# Designing a nanobody against a helix-turn-helix DNA binding domain protein

The target was an HTH DNA binding domain protein from unclassified Caudoviricetes.

Target sequence: MSKQTEIDKLKRRIETLVYENKFLKRENDRLVKKNERMRKKEEQRMKKAEEEEKKELAYFIKQQRTSLDLTRAELARSIGVSSSRLLNYEKGEGRLEGMKEVSEKINDFRKGKNKR

Starting nanobody, numbered sequentially along the chain: EVQLVESGGGLVQAGGSLGLSCSASGLVDSILRVGWYRQAPGKQREFVARIAYNGTIKYADTVKGRFTISRDNAKNTVYLQMNSLKPEDTAVYYCSSRLISGRRYWGQGTLVTVSS

Predicted structure:
Amino acid sequence: MSKQTEIDKLKRRIETLVYENKFLKRENDRLVKKNERMRKKEEQRMKKAEEEEKKELAYFIKQQRTSLDLTRAELARSIGVSSSRLLNYEKGEGRLEGMKEVSEKINDFRKGKNKR
Amino acid sequence: EVQLVESGGGLVQAGGSLGLSCSASGLVDSILRVGWYRQAPGKQREFVARIAYNGTIKYADTVKGRFTISRDNAKNTVYLQMNSLKPEDTAVYYCSSRLISGRRYWGQGTLVTVSS
């Protein structure tokens, strides 16, 4: 096989690989954009679900305080949190983890009161 | 710890109605949501309906307008009224609770069979 025949064969292989590379890069860019859209949609769904849970916990916290006939200051002192933090939680404003913790502390306080 | 017991499952003709009950015991004061899920043979468990402590209700699109979730807080019981039943509604129906901590509990399930 001549050296020119080998050169021609390699040139054709290079052209095929360049075309394949361009195709794969374009397809990769398409998939990356698709995945980014899916990820953003999932993030929005999770954010909405978290806000719904915060509203439910805010209602729980306020209803428990009202049923105990306590002011925010009285309940805050009893469970060891600041009055301003408790107010924010009753508005649904705060970190979800903190609102869960306060909700559990209120339940524990209520159970301890019943044992007296 | 929350214990959930479903009842009301059975065999019903297509177009008929059936009511399910979910009775909760244990740490019922910590429950934030109670809901219904279902699992048909060979399929993944899917959401049906839920009711939150603050009264907010949500339904799966496949059951909207046909199913109604409600609760009786005095009995710690949640109900699922299923109307206009279809063979596709055949499944084991599970009651589930989600606590203020985020922890989830499940009942053992009740079988609903809808015949054509």

All structures and binding effects described here were predicted by computation, and none was measured.

1. The first candidate, L27E, was predicted to bind better than the starting nanobody. In the binder's CDR1, L27 had only grazed target K111, whereas glutamate formed a salt bridge with it. A negative charge probably suited this lysine better than a hydrocarbon did. The candidate became the parent sequence, the best design so far and the basis for further changes and comparisons.

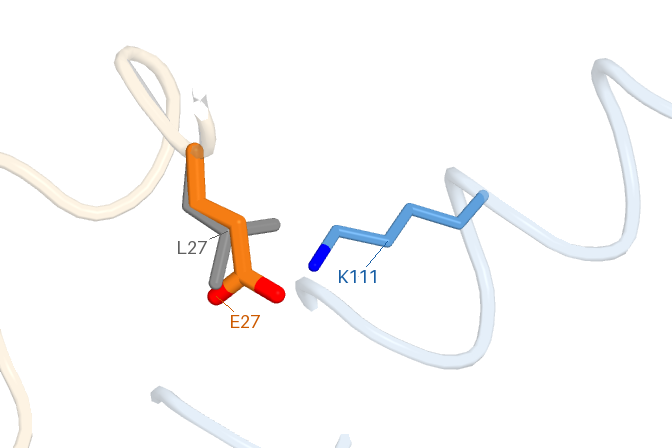
L27E beside target K111, with the old side chain in gray, the new one in orange and target residues in blue. Each close-up shows one of several predicted models, with close polar atoms joined by dashes; the description keeps to bonds found in a majority of the models.

2. R33L/A52V/Y53R was a far poorer predicted binder. In the parent sequence, CDR1 residue R33 formed a salt bridge with target E56, and CDR2 residue A52 packed against the same glutamate. Binder Y53 lay against target Y59, F60 and Q63 and hydrogen-bonded to Q64. The candidate could not be placed reliably on the target, and no single change could be blamed.

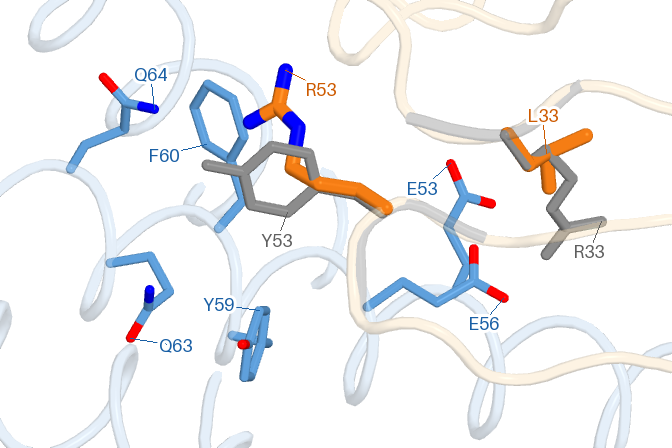
Y53R and R33L, laid onto the earlier design's pose, near target E56, Y59, F60 and Q63.

3. With I100W in CDR3, the nanobody was predicted to bind much worse. Isoleucine had nestled against target L57, F60, S103, E104 and N107. Tryptophan lost L57, and the hydrogen bonds from binder S30 to target N107 and binder Y53 to target Q64 disappeared. Although binder L32 gained contact with target F60, the large ring seemed to fit poorly and disturb the other loops.

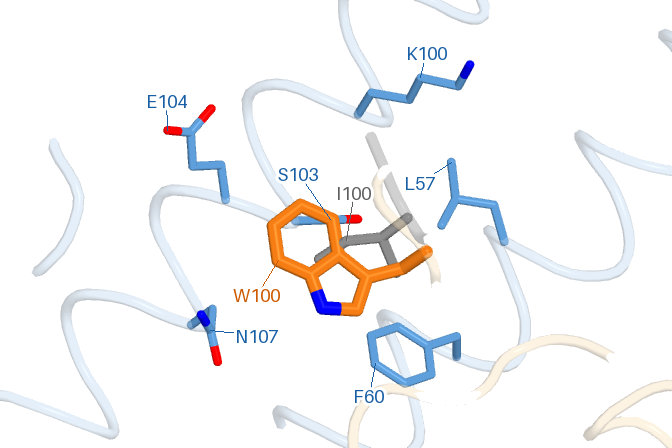
I100W among target L57, F60, S103, E104 and N107.

4. R50P made a poorer predicted binder. This CDR2 position lost its salt bridge with target E52. Elsewhere, binder E27 lost its bridge to target K111, and binder A52 and N54 came away from target E56, while new backbone hydrogen bonds formed to target N107 and K100. Such scattered effects suggested that proline, which restricts the backbone, had shifted the binder's fit.

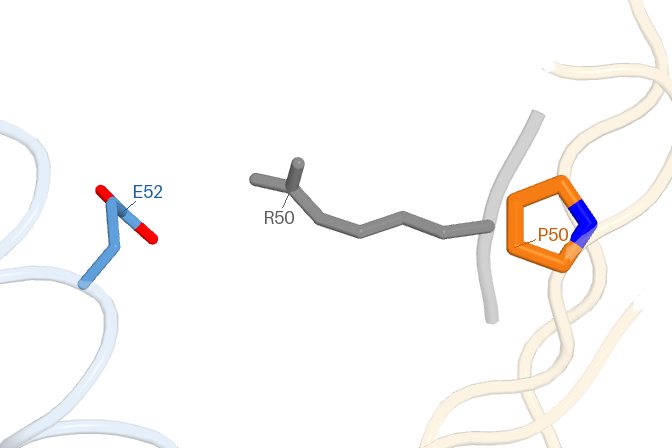
R50P near target E52.

5. D29E left predicted binding about the same, and the parent sequence was kept. The CDR1 aspartate had brushed target F60, N107 and R110, and glutamate brushed only F60 and N107. Lengthening a loosely engaged side chain without altering its charge apparently mattered little.

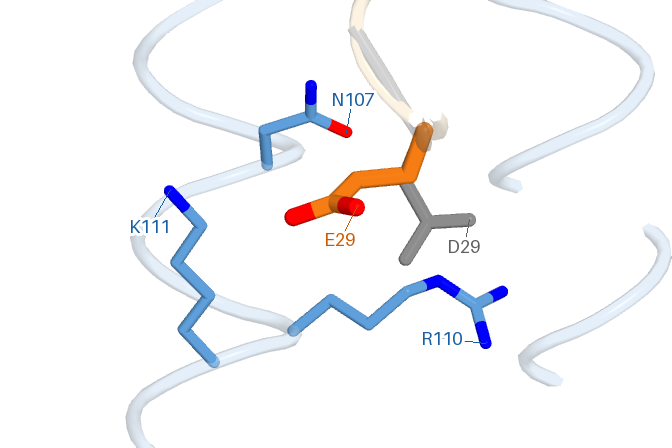
D29E near target N107, R110 and K111.

6. The L32E candidate was predicted to bind far worse. The CDR1 leucine had packed against target E56 and L57, and with glutamate no dependable binding arrangement emerged. The change probably both removed hydrophobic contact with L57 and set a negative charge against E56.

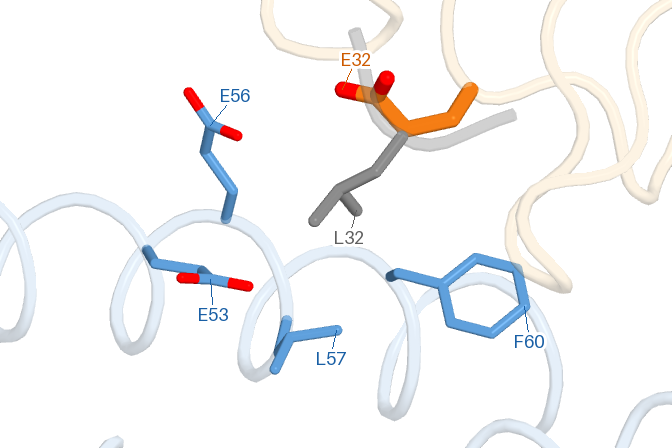
L32E near target E53, E56, L57 and F60.

7. R33H produced a much poorer predicted binder. Histidine, shorter than arginine and mostly uncharged, scarcely reached target E56. Binder R50 took up a salt bridge with that glutamate, but binder A52 and N54 lost their packing against it, and binder E27 parted from target K111. Arginine at 33 appeared to hold the surrounding contacts in place.

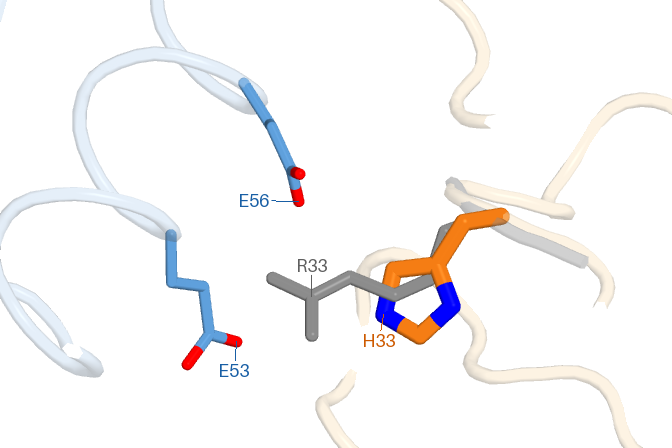
R33H near target E53 and E56.

8. Y53H was predicted to bind worse. Histidine still rested on target Y59 and F60 but lost tyrosine's contact with Q63 and its hydrogen bond to Q64. Those losses may have contributed, or the more polar ring may have been a poorer partner for the aromatic surface.

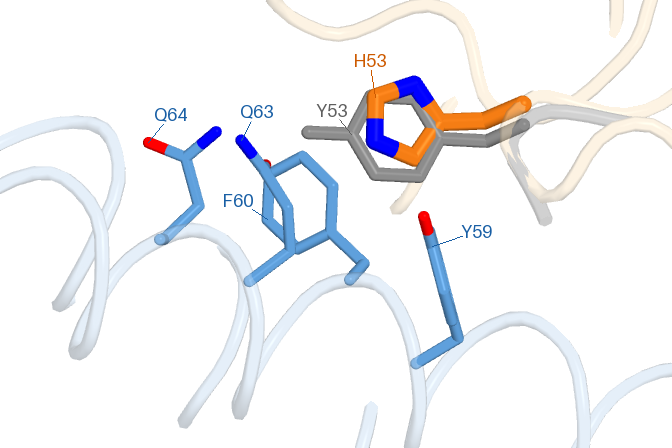
Y53H against target Y59 and F60, with Q63 and Q64 nearby.

9. R104E, in the binder's CDR3, gave a better predicted binder and became the parent sequence, with L27E retained. Neither arginine nor glutamate made lasting contact with the target, so the contacts did not explain the gain. Reduced long-range repulsion from a target rich in lysine and arginine was one possibility.

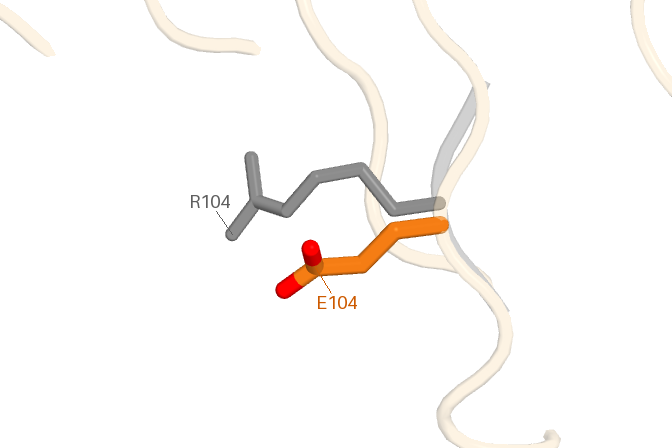
R104E, with no target residue close enough to be drawn.

10. The CDR2 change N54F was predicted to make the nanobody bind much worse. Asparagine had fitted against target E56 and Y59, whereas the candidate had no convincing position on the target. A bulky, nonpolar ring was probably hard to accommodate there, even with a tyrosine nearby to stack against.

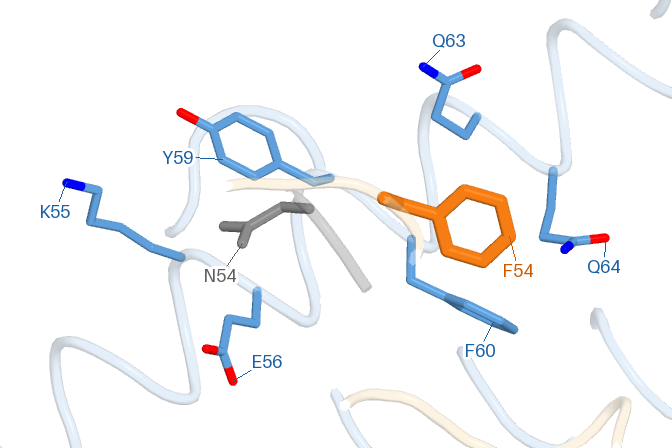
N54F near target K55, E56, Y59 and F60.

11. R98L was predicted to bind about as well as the parent sequence, which was kept. The CDR3 arginine had packed against target E53 and formed a salt bridge with it, but also sat near the like charge of target K100. Leucine only skimmed E53. Relief from repulsion may have offset the lost attraction.

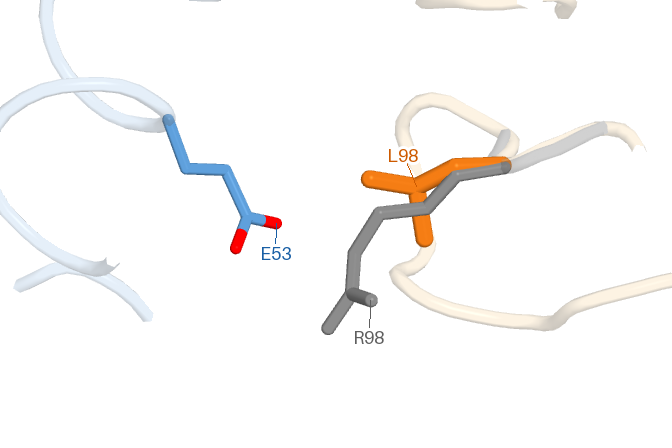
R98L near target E53.

12. A52R yielded a far poorer predicted binder. Arginine kept alanine's packing against target E56 and added a salt bridge to it. However, binder L32 moved from target E56 toward F60, binder R50 lost its bridge to target E52, and binder I100 lost contact with target N107. The new charge pair apparently could not make up for crowding in a space suited to a small residue.

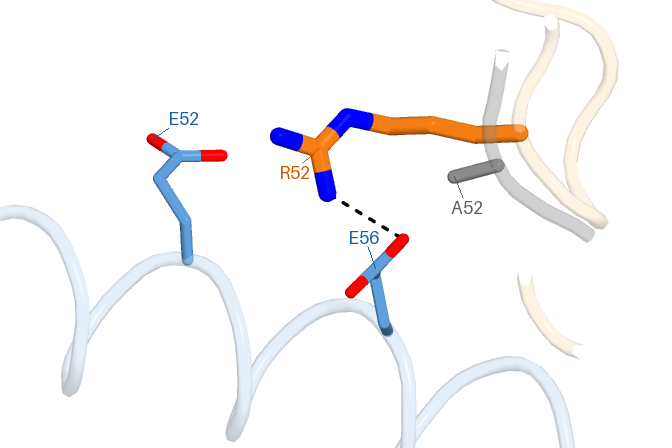
A52R near target E52 and E56.

13. L32K was predicted to bind far worse. Lysine kept leucine's contact with target L57 and formed a salt bridge with target E56, but binder Y53 lost its hold on target Y59, F60 and Q64. Since both charges had fared badly at position 32, the site seemed to need a nonpolar side chain.

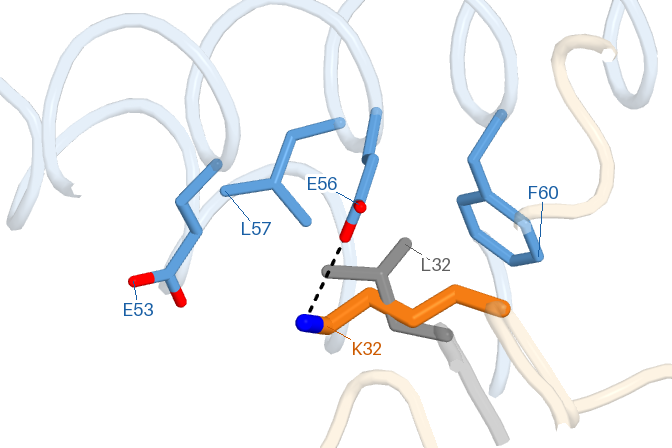
L32K near target E53, E56, L57 and F60.

14. With R98G, the candidate was a poorer predicted binder. Glycine kept none of arginine's contact with target E53. Leucine had been tolerated without the salt bridge, so the likelier cause was the loss of side-chain bulk or greater flexibility in CDR3.

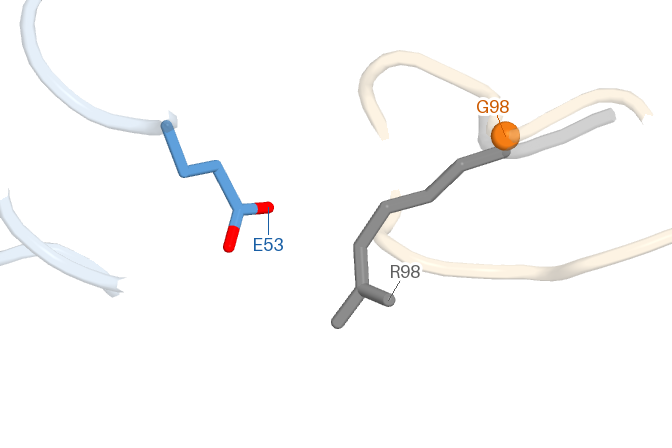
R98G near target E53.

15. R33K/N54Y/S101Y was predicted to bind much worse. In the parent sequence, binder R33 paired with target E56, binder N54 packed against target E56 and Y59, and CDR3 residue S101 touched target E104. No reliable complex was obtained for the candidate. The ring at 54 recalled N54F, but this combination could not separate the effects of its changes.

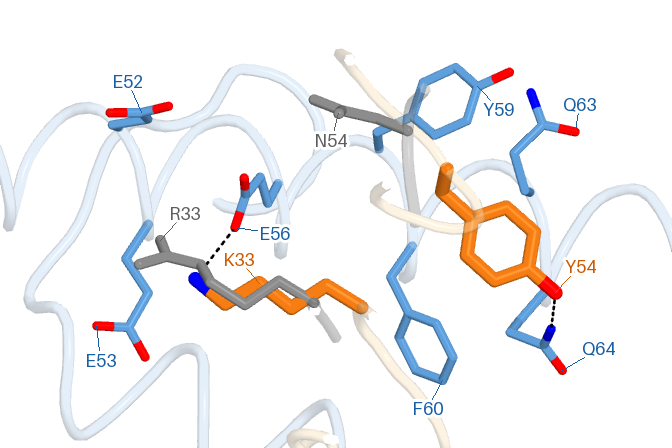
N54Y and R33K near target E53, E56, Y59 and F60.

16. R50L made no appreciable difference to predicted binding and was not carried forward. Leucine gave up the salt bridge with target E52 and found no stable partner, while binder L32 gained contact with target F60. The bridge therefore looked dispensable, suggesting that R50P had suffered from proline itself.

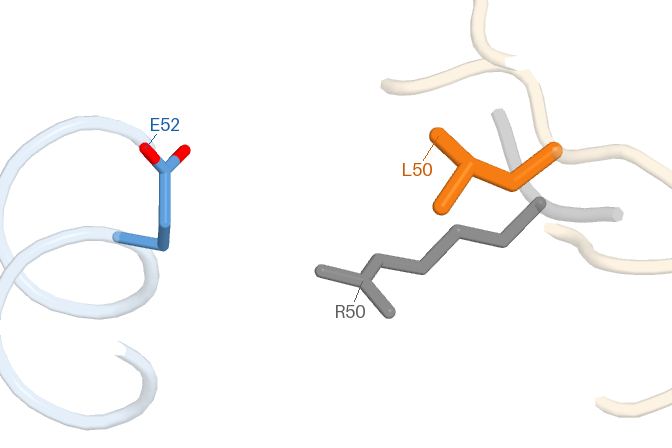
R50L near target E52.

17. R33K on its own was a poorer predicted binder. Lysine preserved the salt bridge with target E56, which may explain why it cost less than histidine had. Charge alone seemed insufficient, perhaps because arginine's broad guanidinium group offered more reach and better hydrogen-bond geometry.

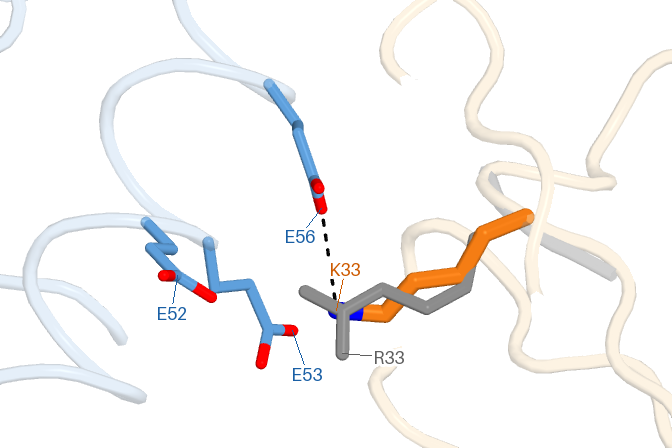
R33K near target E52, E53 and E56.

18. The R50M candidate was predicted to bind about equally well, and the parent sequence stood. Methionine lost the bridge to target E52 and lightly touched target E56. Binder R98 switched its salt bridge from target E53 to E56, and binder L32 reached target F60. Position 50 again appeared to tolerate an uncharged side chain.

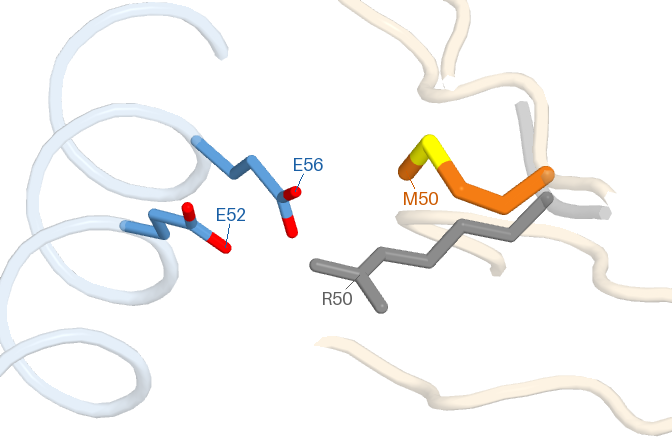
R50M near target E52 and E56.

19. S30T/Y53I/S101T was predicted to bind better and became the parent sequence. In CDR1, T30 lost serine's hydrogen bond to target N107 and only grazed F60 and N107. Binder I53 kept contact with target Y59 and F60, gave up Q63 and Q64, and added packing against E56. Binder T101 touched target E104 as serine had, while binder I100 lost contact with target N107. No single change could be credited, but the hydrogen bonds from binder positions 30 and 53 appeared dispensable in this combination.

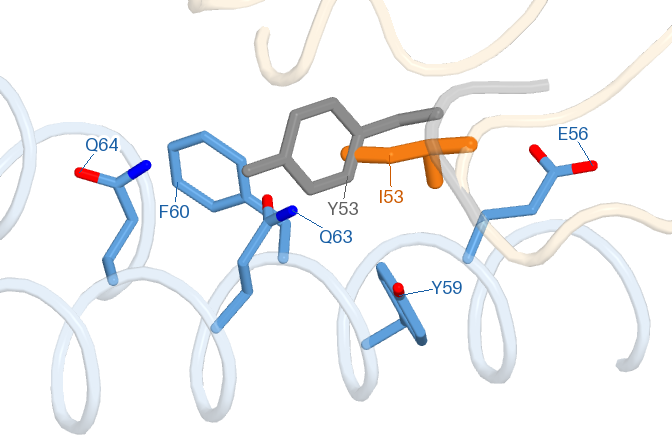
Y53I near target E56, Y59, F60, Q63 and Q64.

This candidate, carrying L27E/S30T/Y53I/S101T/R104E, was the best overall. It was predicted to bind far better than the starting nanobody, with a confidently modelled interface.

Final sequence: EVQLVESGGGLVQAGGSLGLSCSASGEVDTILRVGWYRQAPGKQREFVARIAINGTIKYADTVKGRFTISRDNAKNTVYLQMNSLKPEDTAVYYCSSRLITGREYWGQGTLVTVSS

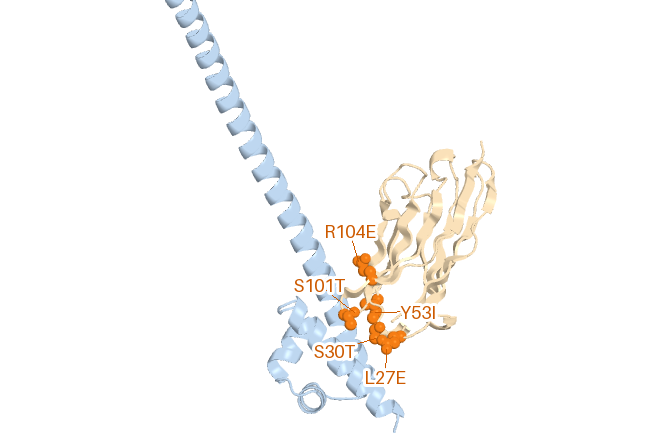
The final complex, with the target in pale blue, the binder in pale orange and side chains that differ from the start as orange spheres.

The predictions favored a binder that covered the target's helical patch of L57, Y59 and F60 with nonpolar side chains and met neighboring E56 with an arginine. Binder L32, R33 and I100 carried this center, supported by a small residue at 52 and a compact, polar asparagine at 54. Position 53 was served by tyrosine or, alongside T30 and T101, by isoleucine, suggesting that hydrophobic packing on target Y59 and F60 mattered most there.

At the edges, the predictions favored glutamate at binder position 27, facing target K111, and at binder position 104, away from direct contact. The final model also paired binder D29 with target R110 and binder K58 with target E52, though neither pair was shown to be necessary. Salt bridges from binder R50 and R98 could be given up for leucine at little predicted cost.

The predictions argued against either charge at binder position 32, replacing R33 even with lysine, bulky residues at 52, 54 or 100, histidine at 53, proline at 50 and glycine at 98. New salt bridges to target E56 did not compensate for disturbing the packing around it.